# Side-chain preferences of a minibinder against an actinomycete alpha/beta hydrolase

Target, an alpha/beta hydrolase from Actinomycetes, or possibly one domain of it: MPEANDPPALAPTIPAVLEGGPNDLPATVRRLRVPADDQKVKIAHRGGYEHFERAAPRPSGDTAVVFHWTTRTKVAE

Starting design, an 89-residue helical minibinder: SNEDKIRDILIAMISSFLLNSGFSDRMSKELASEIAEMVLPTVVEGLRSVERVTDDTVLAFIEKHYGSFDGFWIKILELLRLVLKRRRQ

Predicted starting complex, target first:
């Protein structure tokens, strides 16, 4: 399968900023690139996941898309 | 050690990106660890005079060294492609 041997899908990515959630989520993971069409981001944190949802686009200002924290889930153990 | 802190920060940054790019949690961590090791010497050398490494000092170095945050991610994507090419069987 040629697709399995290619680099990961080249879907366009956009810069994203993650707002809210736990105060100990580091700044280094709050700025990343995400696929341009994604509406949700999740971040592994303290043995679970912090979930973020895409905010409405701003009319002006920064080009980065903002995602707001919504909830945390734990990995079943 | 400062090197261990830098490694952990890089792995977290890269694995977070990979997780949201369609890789499984396991593959995100494995690939992030491999990619982090490839950039780690550069970041450790750039921060060798820093007494206490923090997330902010790593971000500042990354922006300075790679020219921008996007420059860093362009490099990470290049390394990802290299790693995936090497892992093909």
């Amino acid at each position: 399968m040629p697709e399995a041997n290619d680099p990961p899908a080249l879907a366009p990515t956009i810069p994203a900023v993650l707002e809210g959630g736990p105060n100990d989520l580091p700044a280094t993971v709050r700025r990343l690139r995400v696929p341009a069409d994604d509406q949700k981001v999740k971040i592994a944190h303290r043995g679970g996941y912090e979930h973020f949802e895409r905010a409405a686009p701003r009319p002006s200002g920064d080009t980065a898309v903002v995602f707001h924290w919504t909830t945390r889930t734990k990995v079943a153990e | 050690s400062n090197e261990d802190k830098i490694r952990d920060i890089l792995i977290a940054m890269i694995s977070s990106f990979l997780l949201n790019s369609g890789f499984s949690d396991r593959m995100s961590k494995e690939l992030a660890s491999e990619i982090a090791e490839m950039v780690l010497p550069t970041v450790v050398e750039g921060l060798r005079s820093v007494e206490r490494v923090t997330d902010d000092t790593v971000l500042a170095f990354i922006e300075k060294h790679y020219g921008s945050f996007d420059g860093f991610w362009i490099k990470i994507l290049e390394l990802l492609r290299l790693v995936l090419k090497r892992r093909r069987q």

The site combined a short helix of the target (A27 to V29), strand residues including R31 to R33, K40 to A44 and Y49, and a proline-rich loop near the N-terminus. All structures and binding outcomes described here were computed, and none was measured.

In the starting design, helix 1 of the binder ran from target T28 towards V41, K42 and Y49, while helix 2 reached Y49. Helix 3 met target A27, T28 and R31, and helix 4 lay against R31 to R33 and extended to P7. Each step applied an edit to the running best and was compared with it.

## Step 1: S16N

Predicted affinity rose with S16N, which became the running best. In helix 1, serine had only grazed target V29, L32 and I43. Asparagine packed against I43 and hydrogen bonded to the backbone of A44. Its longer amide side chain probably reached a strand that the short hydroxyl could not engage well.

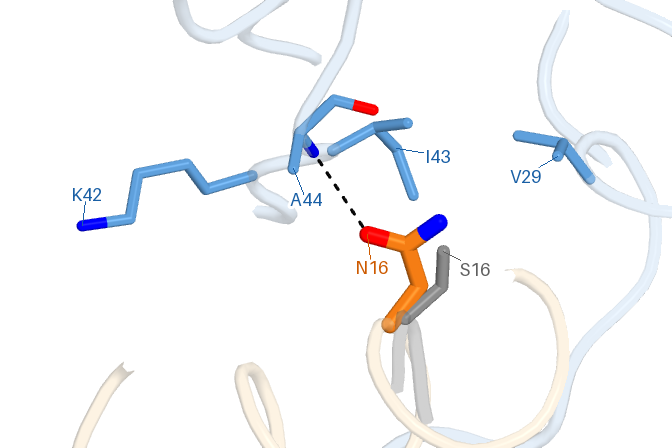
S16N beside target V29, K42, I43 and A44, with the old side chain in gray, the new one in orange and target residues in blue. Dashes in these pictures mark polar contacts in a single prediction; the text counts only contacts that most of the models share.

## Step 2: D55H

The D55H variant was expected to be a weaker binder and was set aside. Aspartate in helix 3 had rested against target P26 and T28 and hydrogen bonded to T28. Histidine kept the bond and the P26 contact but lost the packing against T28, while binder L77 gained contact with target L10. A small, negative side chain may have better suited the start of the target helix.

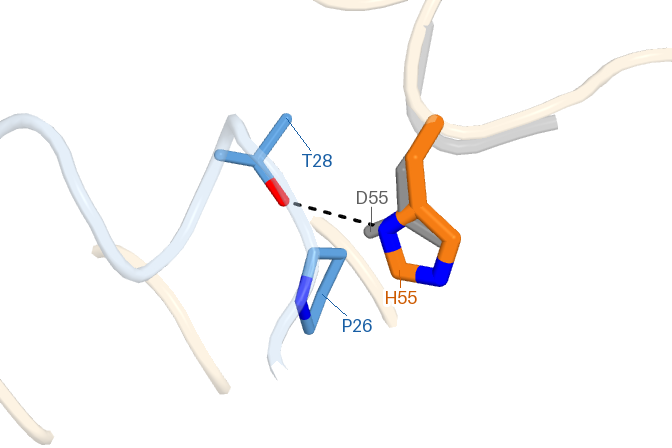
D55H with target P26 and T28.

## Step 3: R81K

R81K left predicted affinity about the same and was not retained. Arginine in helix 4 had leaned on target P7, whereas lysine kept the positive charge but found no stable partner. That contact seemed to contribute little.

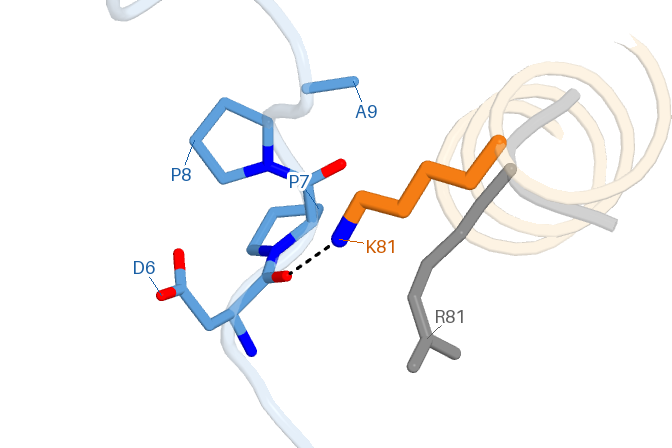
R81K near target D6, P7, P8 and A9.

## Step 4: L84F

With L84F, expected binding was essentially unchanged, and leucine stayed. The aromatic ring extended this helix 4 position's contact from target P7 alone to N5, D6 and P7, but covering more of the loop brought no evident benefit.

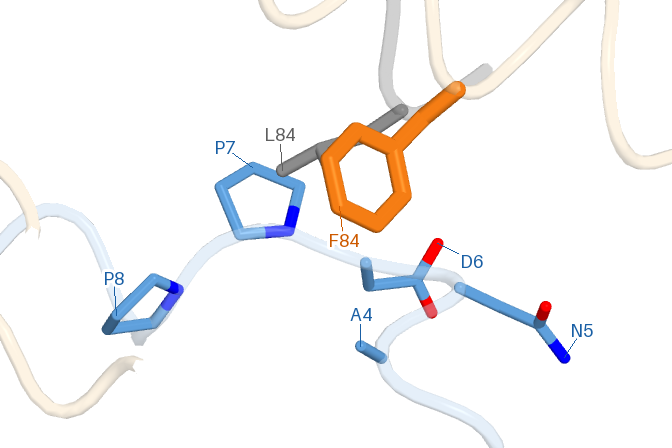
L84F alongside target residues A4 to P8.

## Step 5: D55M

Predicted affinity fell sharply with D55M, and the edit was discarded. The variant could not be placed reliably on the target, so its contacts were unknown. Methionine lacked the carboxylate that had bonded to target T28 and, like histidine, was larger than aspartate and without its negative charge. Both results suggested a preference for a compact acidic residue.

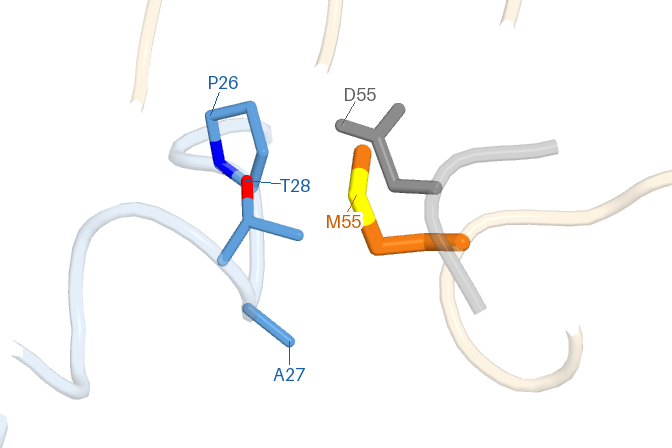
D55M with target P26, A27 and T28.

## Step 6: N16Y

N16Y was expected to give a far weaker binder, so asparagine remained. Tyrosine preserved the contact with target I43 and the bond to the A44 backbone, and added packing against V29 and A44. However, binder L19 and D25 both lost hold of target Y49. The bulky ring may have displaced the neighbouring interface, making asparagine a better fit than either the shorter serine or the larger tyrosine.

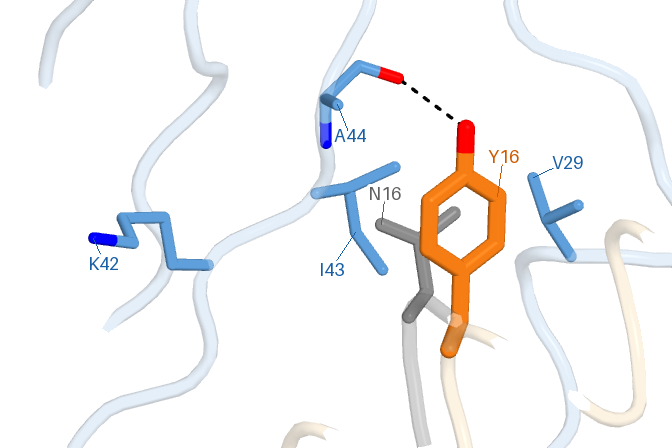
N16Y among target V29, K42, I43 and A44.

## Step 7: N20D

N20D caused a large fall in predicted affinity and was dropped. Asparagine in helix 1 had packed against target V41 and hydrogen bonded to the K42 backbone; the aspartate variant yielded no dependable bound structure. Although similar in shape, aspartate lacks the amide's hydrogen bond donor and carries a charge that is costly to bury. Either difference could have accounted for the loss.

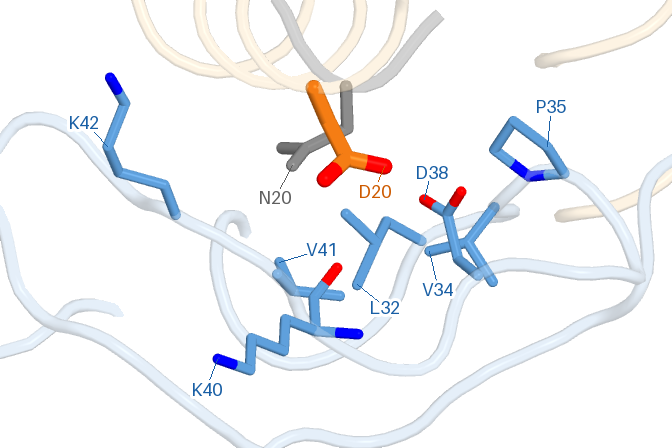
N20D with target L32, V34, P35, D38 and K40 to K42.

## Step 8: L77E

The L77E variant was expected to be a stronger binder and became the running best. Leucine in helix 4 had scarcely reached target L10. Glutamate packed against L10, hydrogen bonded to T13 and formed a salt bridge with R33, while binder L80 also met target L10. The carboxylate probably helped by engaging polar partners that leucine could not use.

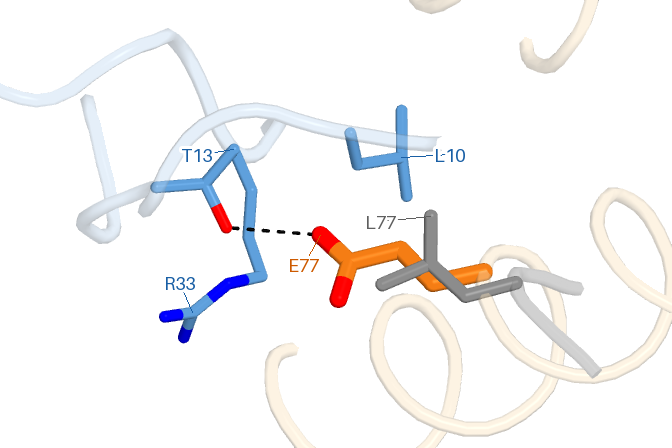
L77E beside target L10, T13 and R33.

## Step 9: F69K

Predicted affinity fell with F69K, which was not kept. Phenylalanine in helix 4 had lain against target R31, and lysine put a positive charge close to that arginine, making repulsion a likely cause. Elsewhere, binder E77 lost its bond to target T13, and binder F23 gained contact with target P8.

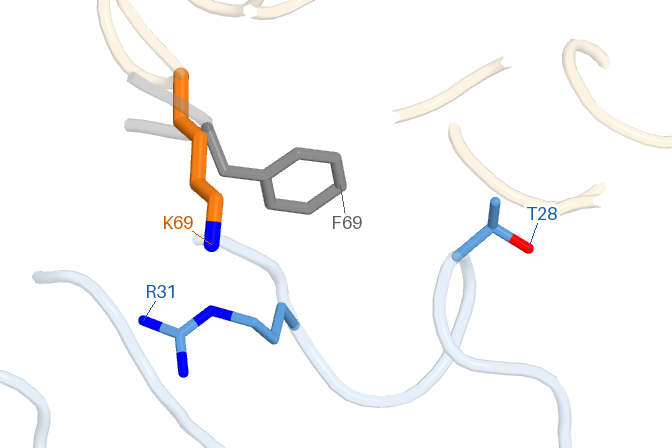
F69K near target T28 and R31.

## Step 10: F69V

F69V raised predicted affinity and joined S16N and L77E in the running best. Valine preserved the packing against target R31 without introducing a charge. Binder I74 came into contact with target R33, while binder E77 lost its packing against target L10. The smaller nonpolar side chain may have let helix 4 settle more favorably against the strand.

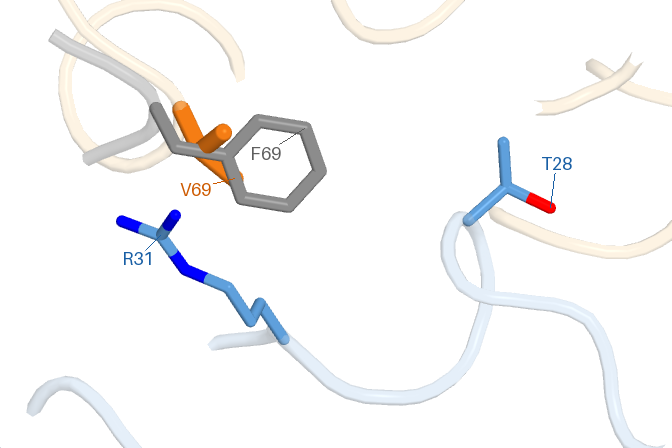
F69V near target T28 and R31.

## Step 11: D25L

D25L made no appreciable difference to predicted affinity and was not adopted. Aspartate in helix 2 had hydrogen bonded to target Y49, which leucine merely brushed. The bond appeared dispensable, so its loss alone was unlikely to explain the earlier N16Y result.

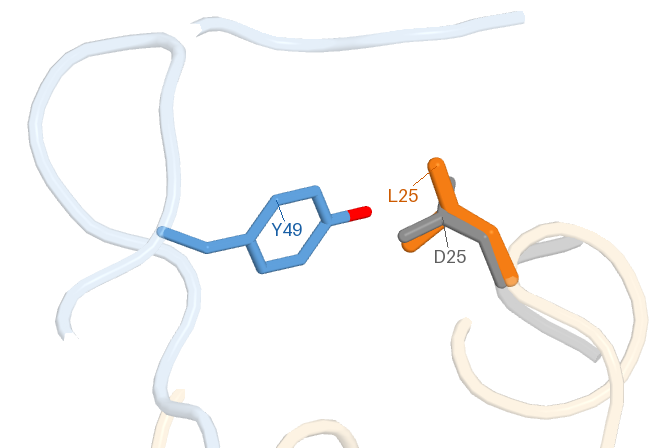
D25L with target Y49.

## Step 12: L84I

Expected binding held steady with L84I, and leucine again stayed. Its branched isomer gave up the packing against target P7 and only skimmed P8. Reducing loop contact here seemed to matter as little as extending it with phenylalanine had.

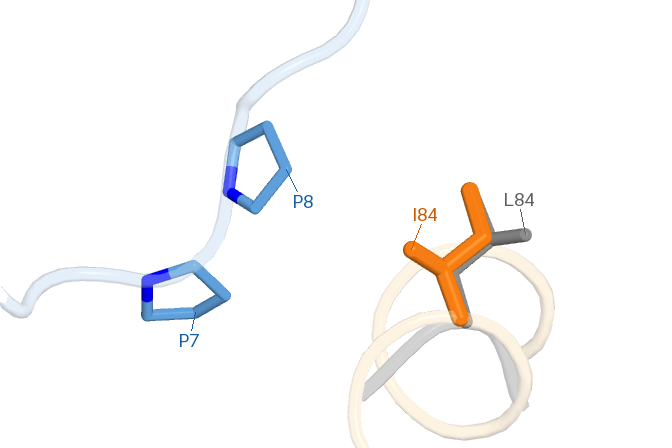
L84I beside target P7 and P8.

## Step 13: W73M

The W73M variant was expected to bind about as well as the running best, which it did not replace. Tryptophan in helix 4 had hydrogen bonded to the backbone of target R31 and packed against L32 and R33. Methionine kept only the R33 contact. The contacts did not explain why so much could be given up.

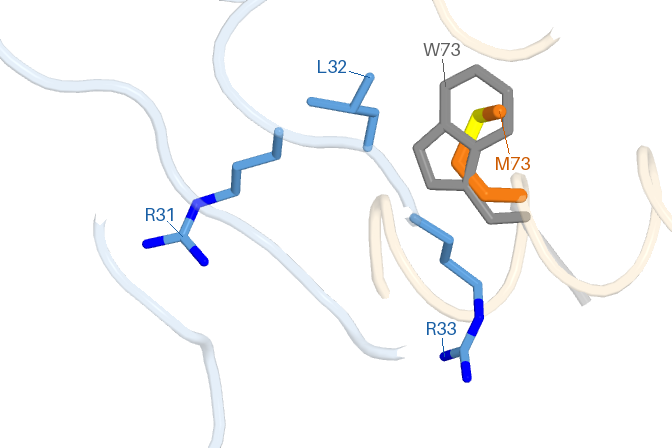
W73M with target R31, L32 and R33.

## Step 14: D25Q

Predicted affinity stayed level with D25Q, so aspartate was retained. Glutamine preserved the hydrogen bond to target Y49 with a longer, neutral side chain. Together with D25L, this suggested that the position required neither the charge nor the bond.

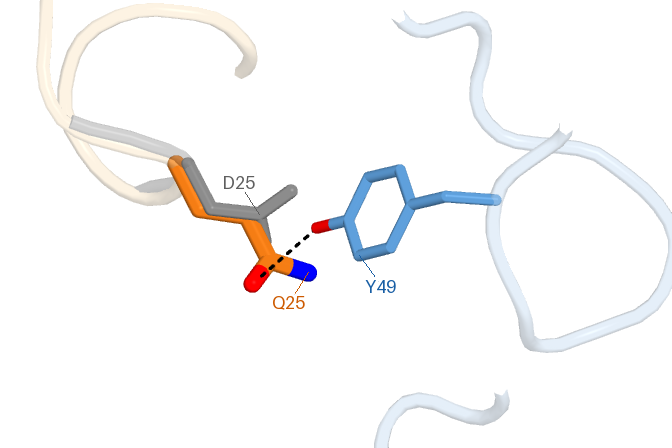
D25Q with target Y49.

## Step 15: R81P

R81P had little effect on modelled affinity and was not carried forward. In the running best, arginine now lay against target L10, whereas proline made no lasting contact. Proline usually disrupts helices, so its tolerance here was no general recommendation, but it again suggested little dependence on this side chain.

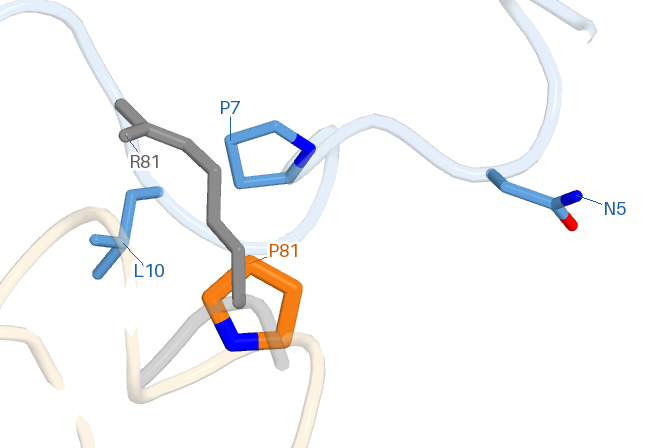
R81P near target N5, P7 and L10.

## Step 16: T57S

With T57S, predicted affinity was much as before, and threonine stayed. Neither residue made a persistent target contact from this helix 3 position, consistent with the loss of a methyl group having little consequence.

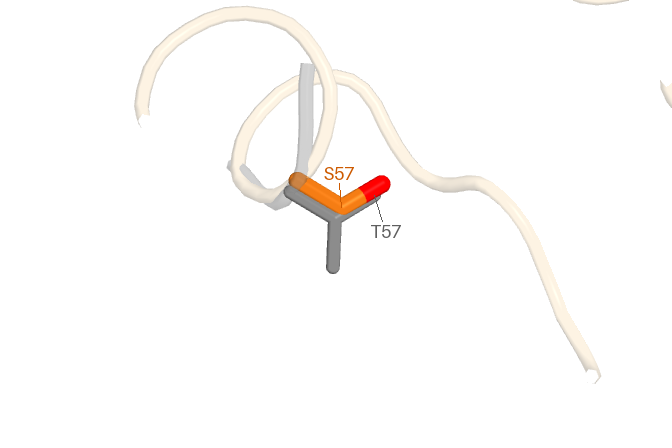
T57S, with no target residue close enough to be drawn.

## Step 17: I9R

I9R was expected to give neither a stronger nor a weaker binder and was left out. Isoleucine in helix 1 had packed against target T28, while arginine had no settled contact. Binder V58 and L59 gained packing against T28, possibly compensating. Binder D55 also lost its hydrogen bond to T28, suggesting that this bond alone did not explain the preference for aspartate.

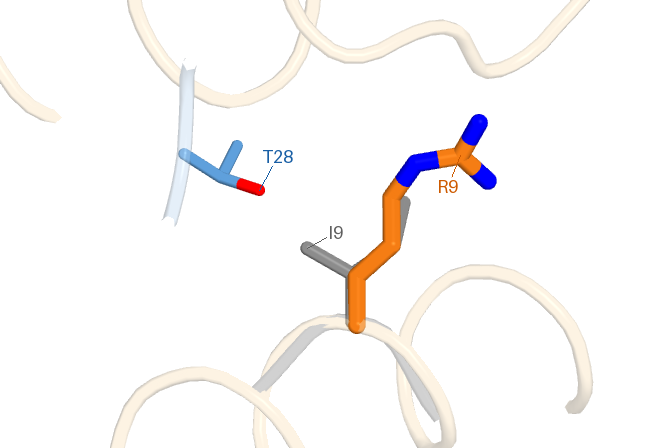
I9R beside target T28.

## Step 18: R81Y

R81Y left expected binding similar, and the running best stood. Tyrosine exchanged arginine's contact with target L10 for a hydrogen bond to D6 and packing against P7. Once more, new contacts with this loop offered no clear advantage.

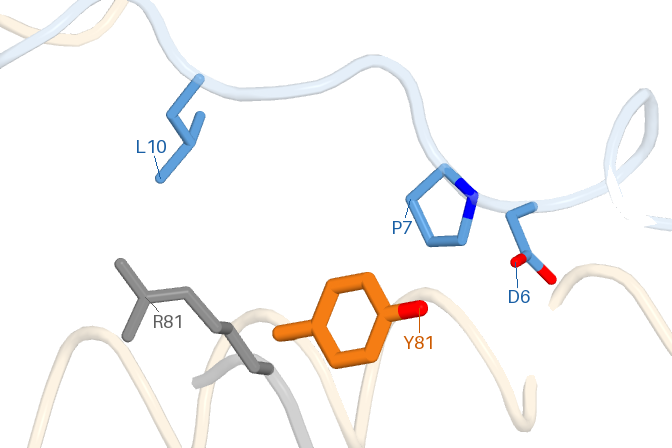
R81Y with target D6, P7 and L10.

## Step 19: R88N

Predicted affinity was about the same with R88N, which was not kept. Near the end of helix 4, arginine had touched target D6. Asparagine packed against N5, D6 and P7 and hydrogen bonded to the N5 backbone. The loop may have been too mobile for these interactions to add much.

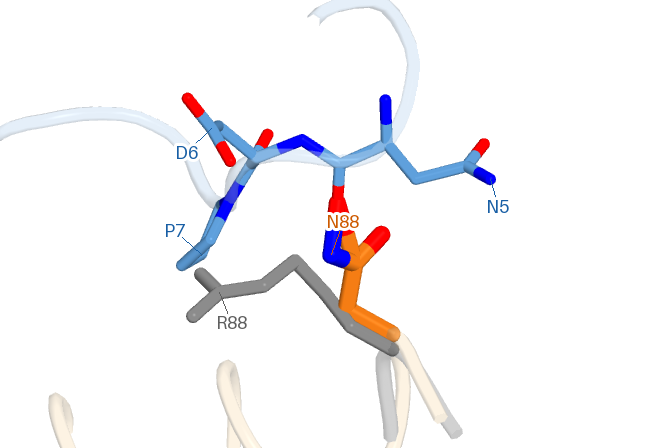
R88N alongside target N5, D6 and P7.

## The final design and what the target favored

The overall best design carried S16N+F69V+L77E. It was expected to be a far stronger binder than the starting design, and its interface was modelled with confidence.

Final sequence: SNEDKIRDILIAMISNFLLNSGFSDRMSKELASEIAEMVLPTVVEGLRSVERVTDDTVLAFIEKHYGSVDGFWIKIEELLRLVLKRRRQ

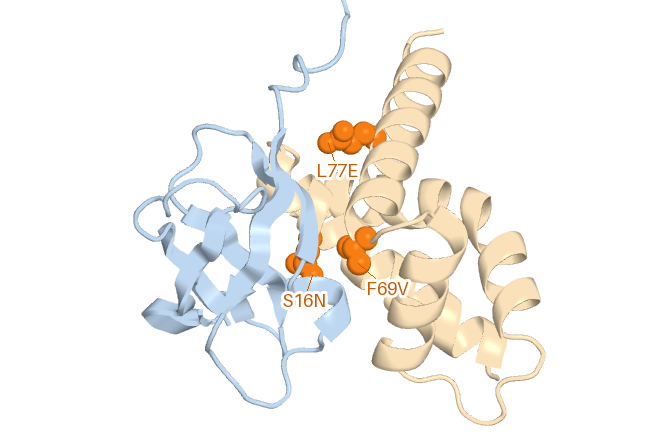
The whole final complex, with the target in pale blue, the binder in pale orange and side chains differing from the start as orange spheres.

The predictions favored compact, neutral amides at binder positions 16 and 20, where asparagines bonded to the backbone of target A44 and K42, respectively. They favored aspartate at binder position 55, beside target P26 and T28. In helix 4, they preferred the small nonpolar valine at position 69 against target R31, and glutamate at position 77 within reach of target T13 and R33. Binder E63 and D70 formed further salt bridges with those arginines, and binder M13, F17, L19, L59 and I74 supplied packing, although none of these was edited.

Binder positions 9, 25, 57, 73, 81, 84 and 88 tolerated the substitutions tried, and extra contact with target N5 to P7 brought no clear predicted gain. The choices to avoid, according to the predictions, were a bulky ring at binder position 16, a carboxylate at 20, larger non-acidic residues at 55, and a positive charge at 69 beside target R31.